# Reshaping a minibinder against CD94

The starting design is a 67-residue minibinder that lays helices 1 and 3 against natural killer cells antigen CD94 from Cryptodira.

Target: CPENWFPHGEKCYHFSTETRSWLESQKACCSSGSRLLLIENKEELVEQDFISPLAHSHWIGLSRDRTDKPWMWGNGTAFSTDHSLTGLQKGYMDGDCAFIIGGDLTSGPCNDAKRYICEQLVL

Starting design: SEEEKKERRKELRREMKELLKDIKDKENYEDIERKGEEIIKYFVSIGDKYAERQIRLAVKYLIKINQ

This is the structural model for those sequences.
């Protein structure tokens, strides 16, 4: 993994020190050969012993084009409201970009400046 | 074994939560290094290199964002 990235499994994770809008966060991850964090299931988040505790209002790779459109991960997978991620949602999903705070998945306006989390495959 | 690995991950999660507990109170940046060193010494003593590395990275990050 790059210096100061957290290794876990086949991936490396970067927690930004700076704040950016959601789109600028996505661009920042891409410029380092990575992407905003994808959460495939609740078990993955729990098993990553550092993401849930360290994520304190951090953008992740989940967004929607408009309020009436489905939530989509950066890999093109639709966000499911089935049981696997339902327990992570604590408030209402207001705003079109998702972030993690205190282990909970929620949303906010995409232009808000927040820290963000990038992920990439181990080289 | 699988149960040892599971138990060690529970320990890491617990220690990470403990490290972060005081930061929300914004009074304990000096304590981040001290608490981190104690946790690191524990994981070194039981030979858990993964947990040691994760705590070292977390301490470094938390200090940087609180400056």
């Amino acid at each position: 993994c790059p210096e100061n990235w957290f290794p876990h499994g086949e991936k490396c994770y970067h927690f930004s020190t700076e704040t950016r809008s959601w789109l600028e966060s996505q661009k920042a991850c891409c410029s380092s050969g990575s992407r905003l964090l994808l959460i495939e299931n609740k078990e993955e988040l729990v098993e990553q012993d550092f993401i849930s505790p360290l994520a304190h209002s951090h953008w992740i790779g989940l967004s929607r084009d408009r309020t009436d459109k489905p939530w989509m991960w950066g890999n093109g997978t639709a966000f499911s409201t089935d049981h696997s991620l339902t327990g992570l949602q604590k408030g209402y999903m207001d705003g079109d970009c998702a972030f993690i705070i205190g282990g909970d998945l929620t949303s906010g306006p995409c232009n808000d400046a927040k820290r963000y989390i990038c992920e990439q495959l181990v080289l | 074994s699988e149960e040892e690995k599971k138990e060690r991950r529970k320990e890491l999660r617990r220690e990470m939560k403990e490290l972060l507990k005081d930061i929300k109170d914004k009074e304990n940046y000096e304590d981040i290094e001290r608490k981190g060193e104690e946790i690191i010494k524990y994981f070194v003593s039981i030979g858990d290199k993964y947990a040691e590395r994760q705590i070292r990275l977390a301490v470094k990050y938390l200090i940087k964002i609180n400056q």

On binder helix 1, R13 forms a salt bridge with target D49, while M16 and L20 cover target F50, P53 and L54. Helix 3 stretches from Y50, hydrogen-bonded to target H8, past L57 and A58 on target F6, to Y61 against target F15, S16 and T17.

All structures and outcomes here come from computation, not from experimental measurement. Each step makes substitutions in the parent, the best design so far.

## Step 1: Y50->P/L62->Y

Applied to the parent, Y50->P/L62->Y is predicted to disfavor binding. The parent's Y50 bonds to target H8 and its L62 rests on target L54, but the variant cannot be placed reliably. Proline may disturb helix 3, or tyrosine may crowd the interface.

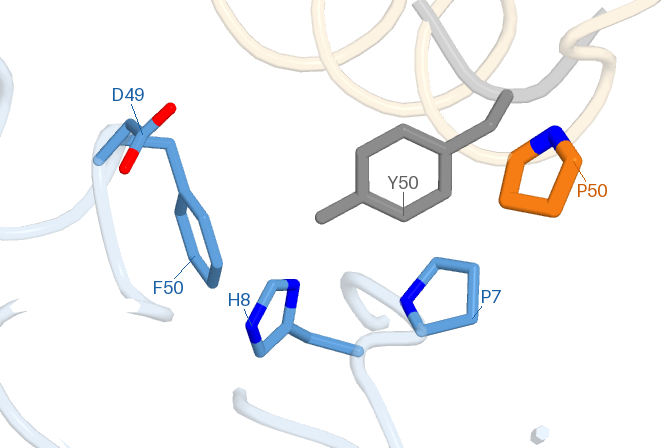
Y50->P near target P7, H8 and F50, with the old side chain gray, the new one orange and target residues blue. The close-ups each come from a single predicted structure, whose polar contacts are dashed; the description keeps to bonds found in a majority of the models.

## Step 2: K24->S/R53->I

The binder receives K24->S/R53->I, and the predicted outcome is a large improvement. Where K24 has no lasting contact, serine hydrogen-bonds to the backbone of target P53. Isoleucine, like arginine, meets target P7, and may better suit that nonpolar ring. L20 gains target F50, although R13 loses its salt bridge. Either substitution could be responsible, and both enter the new parent.

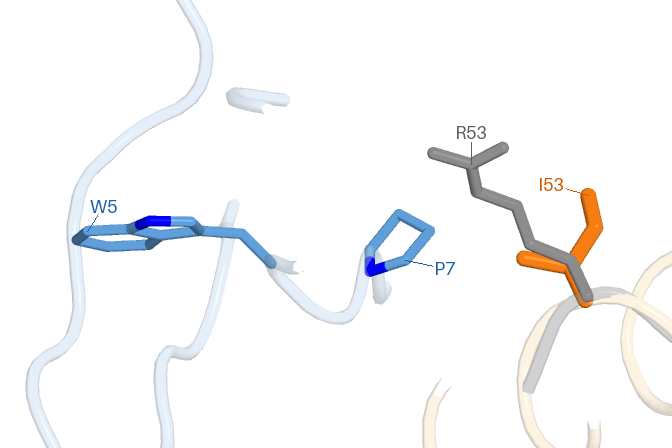
R53->I beside target W5 and P7.

## Step 3: A58->F/I65->T

The A58->F/I65->T complex is modelled as much less tight than the parent's. Position 58 keeps target L54 but loses target F6, and S24 loses its hydrogen bond. Threonine retains the contacts with target T17 and R115, adding a backbone bond to the latter, so the bulky phenylalanine seems the likelier cause.

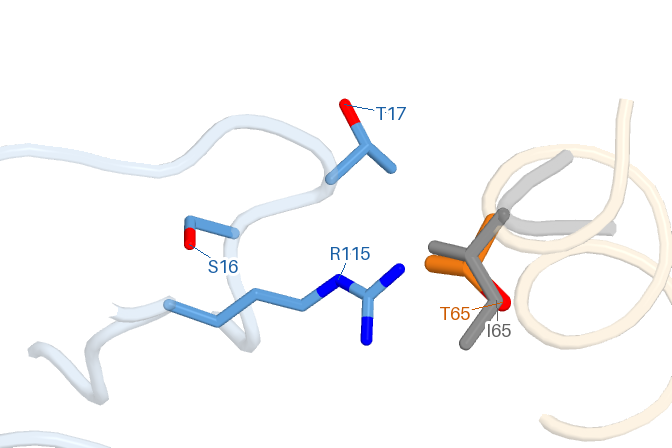
I65->T beside target S16, T17 and R115.

## Step 4: K17->R/L19->N

Built from the parent, K17->R/L19->N is predicted to be the stronger binder. Arginine lies against target D49 as lysine does, and neither residue at 19 steadily touches CD94. S24 gains a hydrogen bond to target H56, suggesting a subtle reseating of helix 1. This variant becomes the parent.

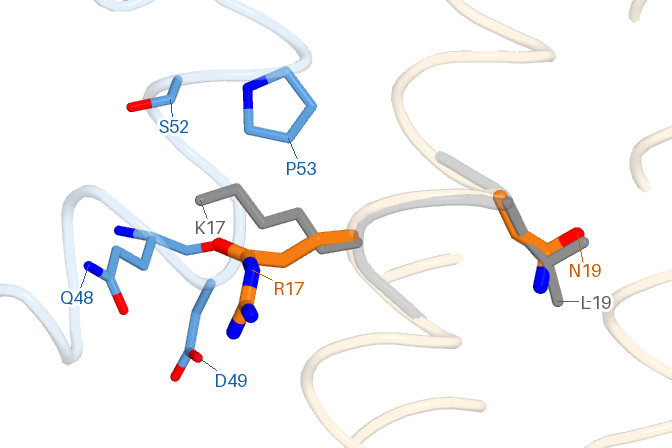
K17->R/L19->N with target Q48, D49, S52 and P53.

## Step 5: Y50->N/L57->P

In the prediction, Y50->N/L57->P strongly disfavors binding. It replaces residues that contact target H8, N4 and F6, and no dependable arrangement emerges. Proline lacks the backbone hydrogen that a helix needs, so it plausibly distorts helix 3.

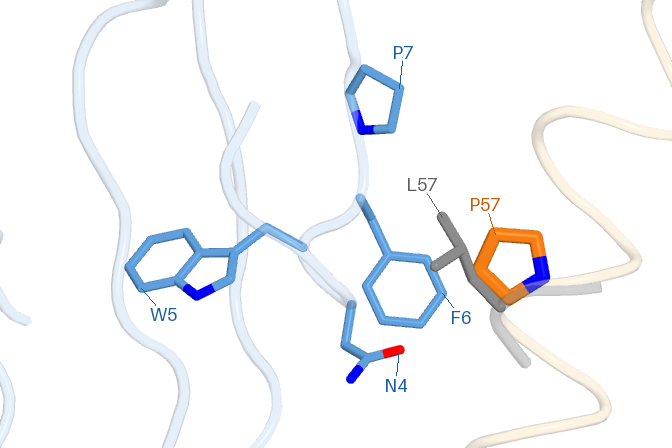
L57->P near target N4, W5, F6 and P7.

## Step 6: Y50->E/Q54->H

The next change, Y50->E/Q54->H, brings a steep decline in computed binding. Glutamate still bonds to target H8. Histidine keeps glutamine's contacts with target P7 and F50 and adds target F6. These preserved contacts do not explain the decline.

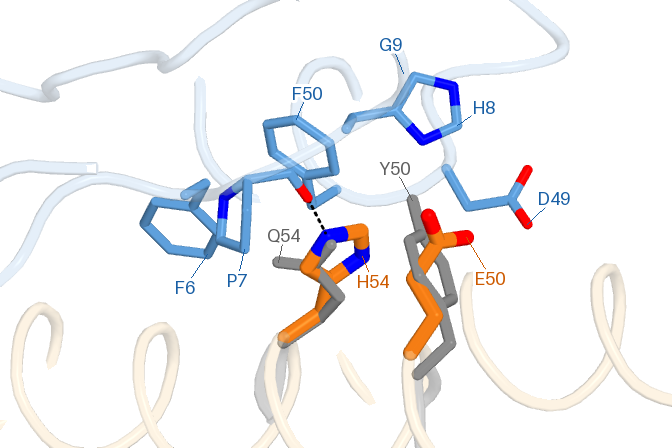
Y50->E/Q54->H among target F6, P7, H8 and F50.

## Step 7: R13->Q/K21->L

CD94 is expected to hold the R13->Q/K21->L variant far less tightly than the parent. Glutamine lies against target D49, as R13 does in this parent, and leucine settles onto target P53, which lysine only grazes. S24 loses its bond to target H56. Removing two positive charges from the helix facing acidic target D49 may be costly.

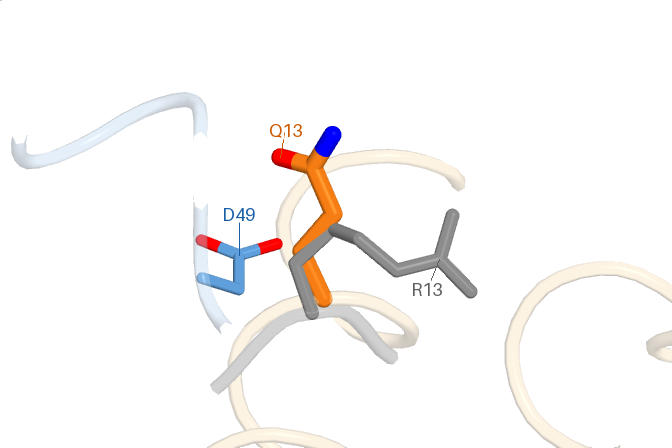
R13->Q beside target D49.

## Step 8: Y50->E/K64->E

The Y50->E/K64->E variant is a much weaker predicted binder. E50 trades tyrosine's bond to target H8 for one to the backbone of target G9, while touching target P7 and H8. Position 64 stays on target T17, but L20 loses target F50. The missing ring or the added negative charge could be responsible.

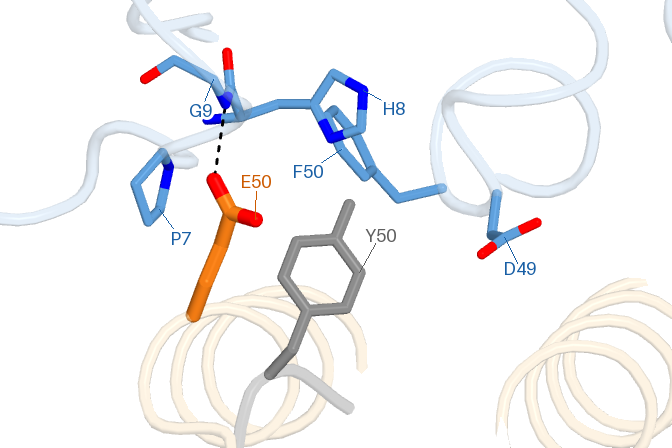
Y50->E near target P7, H8 and G9.

## Step 9: L57->F/K60->Q

Introduced into the parent, L57->F/K60->Q heavily disfavors modelled binding. Phenylalanine extends leucine's footprint on target N4 and F6 to target W5 and F15, while position 60 gives up a marginal contact with target N4. S24 loses both hydrogen bonds, so the larger ring may gain local contact at the expense of helix 1.

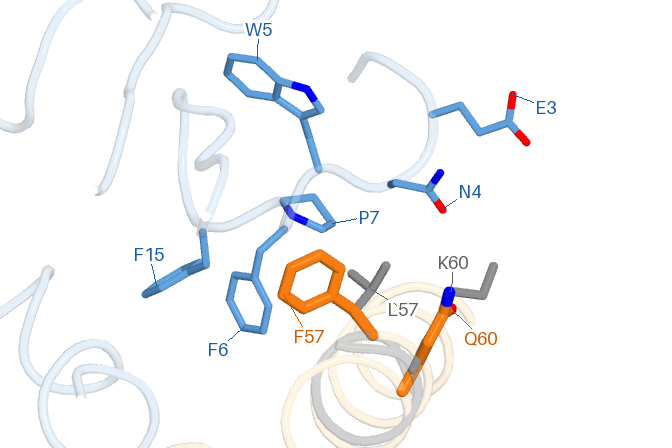
L57->F/K60->Q beside target N4, W5, F6 and F15.

## Step 10: R13->K/R17->S

With R13->K/R17->S, the predicted outcome is a decline. Lysine maintains the contact with target D49, but serine, unlike R17, scarcely reaches it. S24 loses its bond to target H56, and Q54 leaves target F50. A long positive side chain at 17 probably suits this acidic spot better.

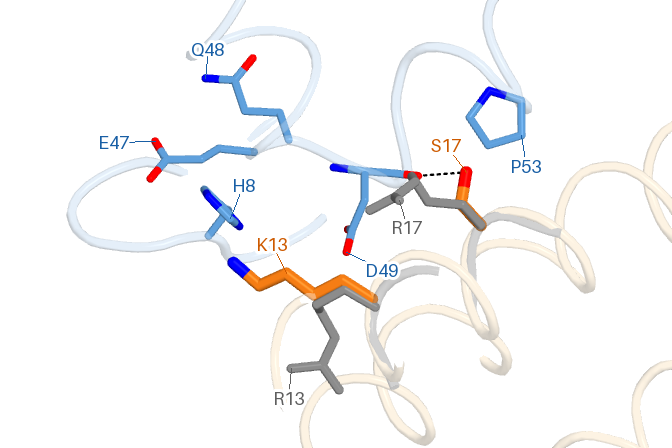
R13->K/R17->S near target Q48, D49 and P53.

## Step 11: M16->Y/Q54->Y

The M16->Y/Q54->Y complex is computed to be about as tight as the parent's. Y16 adds a hydrogen bond to methionine's contact with target D49. Y54 keeps glutamine's interactions and spreads over target F6 and P7. However, Y50 loses its bond to target H8 and I53 leaves target P7, perhaps cancelling the gains. The parent is retained.

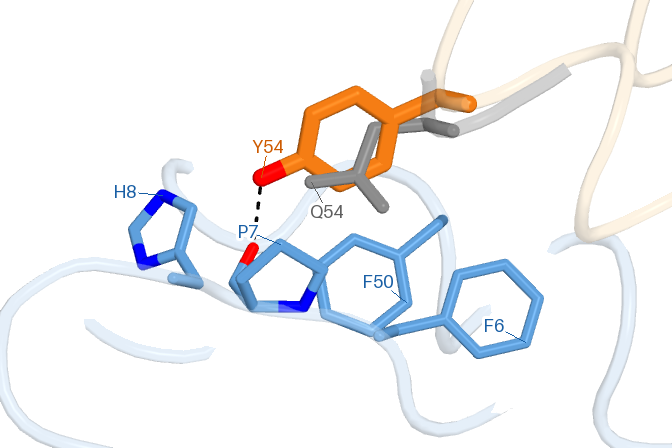
Q54->Y among target F6, P7, H8 and F50.

## Step 12: R13->K/Y61->R

Derived from the parent, R13->K/Y61->R is predicted to bind far more weakly, and its placement is uncertain. The parent's Y61 covers target F15, S16 and T17 and hydrogen-bonds to target S16 and H58, a fit that flexible, charged arginine is unlikely to copy. K13 reaches target D49 in step 10, where the decline is smaller, which points toward position 61.

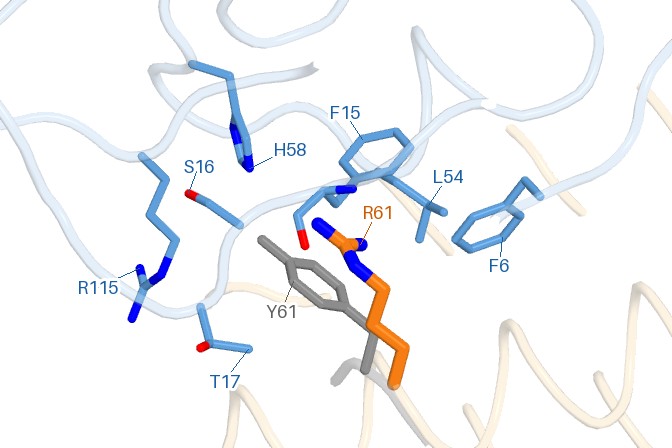
Y61->R overlaid on the parent's pose, near target F15, S16, T17 and H58.

## Step 13: L20->A/L62->S

Applied to the parent, L20->A/L62->S is expected to disfavor binding greatly. No trustworthy complex emerges. In the parent, L20 covers target F50 and P53 and L62 covers target L54, so shortening both probably strips away hydrophobic packing.

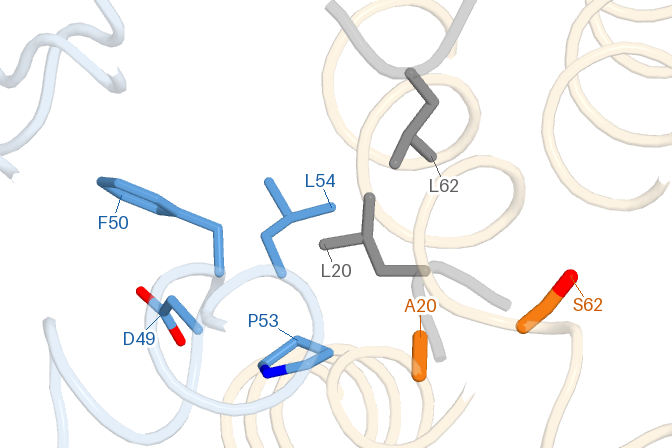
L20->A/L62->S overlaid on the parent's pose, near target F50, P53 and L54.

## Step 14: K21->L/A58->Q

The binder takes K21->L/A58->Q, and predicted binding falls sharply. L21 again makes fuller contact with target P53. Glutamine at 58 keeps target L54 but loses target F6, and both S24 bonds disappear. The resemblance to step 3 suggests limited room at 58, though L21 may contribute.

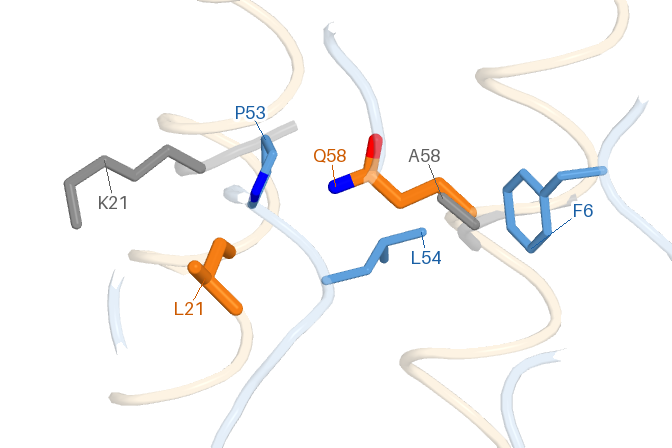
K21->L/A58->Q beside target F6, P53 and L54.

## Step 15: L57->M/Y61->F

The modelled L57->M/Y61->F complex is much less tight than the parent's, with no reliable geometry. Phenylalanine lacks the hydroxyl available for Y61's hydrogen bonding near target S16 and H58, while methionine replaces a branched side chain on target N4 and F6. Either could matter.

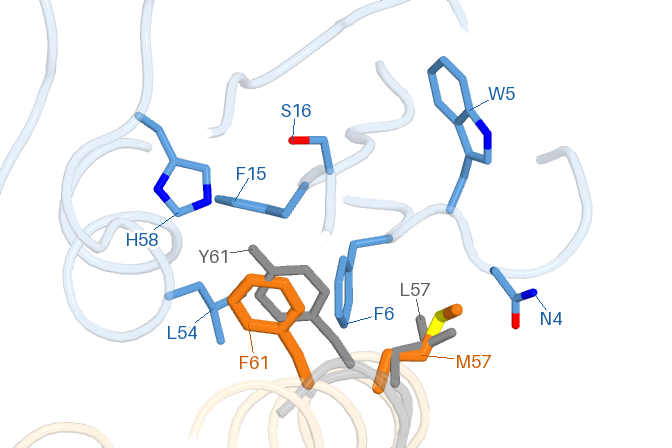
L57->M/Y61->F near target N4, F6, F15, S16 and H58.

## Step 16: Q54->L/L57->M

The Q54->L/L57->M variant is by far the weaker binder in the prediction. Binder L54 touches target F6 and P7 but gives up glutamine's hydrogen bond to the latter and its contact with target F50. Methionine adds target W5, yet S24, Y50 and I53 each lose a contact. Position 54 may need a hydrogen-bonding group, although M57 is also suspect.

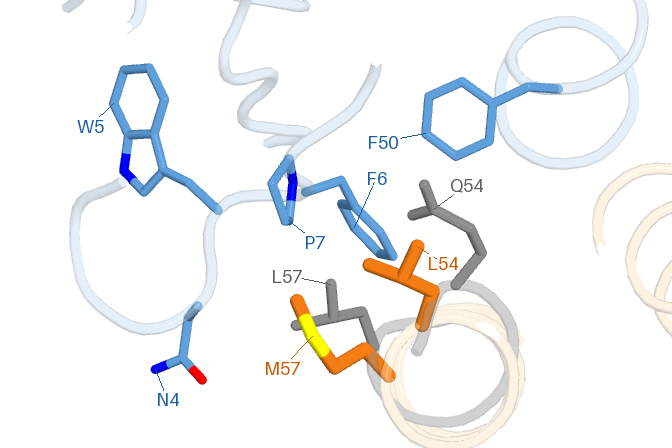
Q54->L/L57->M among target W5, F6, P7 and F50.

## Step 17: L57->F/K64->Q

Made in the parent, L57->F/K64->Q strongly disfavors predicted binding. Phenylalanine adds target W5 and P7, and glutamine stays on target T17. As in step 9, M16 loses target D49 and S24 loses its bond to target H56, again suggesting that a ring at 57 unsettles helix 1.

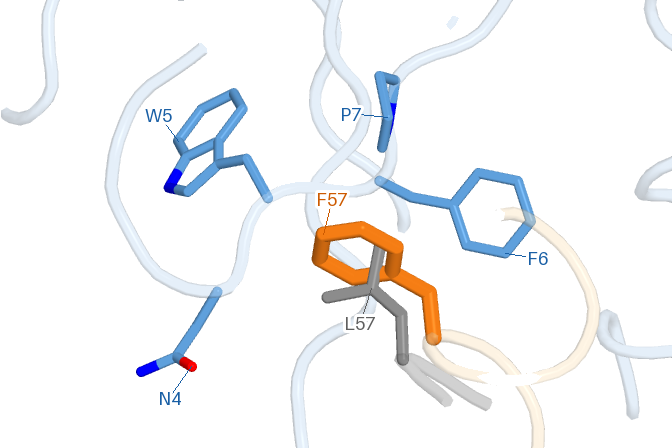
L57->F beside target N4, W5, F6 and P7.

## What CD94 wants from a binder

The best design is the step 4 variant, carrying K17->R/L19->N/K24->S/R53->I. It is predicted to bind far better than the start, through a confidently modelled interface.

Final design: SEEEKKERRKELRREMRENLKDISDKENYEDIERKGEEIIKYFVSIGDKYAEIQIRLAVKYLIKINQ

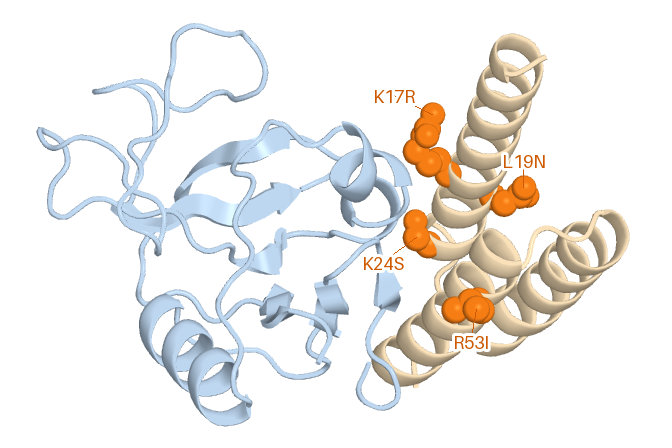
The final complex, with CD94 pale blue, the binder pale orange and side chains that differ from the start as orange spheres.

Because substitutions come in pairs, preferences at single positions are inferences. On helix 1, the predictions favor long positive side chains at 13 and 17 beside target D49, leucine at 20 on target F50 and P53, and a small polar serine at 24 bonding to target P53 and H56.

On helix 3, they favor tyrosine at 50 by target H8, with isoleucine at 53 and a hydrogen-bond donor at 54 by target P7. Leucine at 57 and a small alanine at 58 fit over target F6, tyrosine at 61 links target S16 and H58, and leucine at 62 covers target L54. Tyrosines at 16 and 54 are tolerated together.

The predictions argue against proline in helix 3, glutamate at 50, phenylalanine or methionine at 57, bulk at 58, replacing Y61, and trimming the leucines at 20 and 62. Extra local contact is a poor guide by itself, since several variants that gain it lose hydrogen bonds at S24 and are predicted to bind more weakly.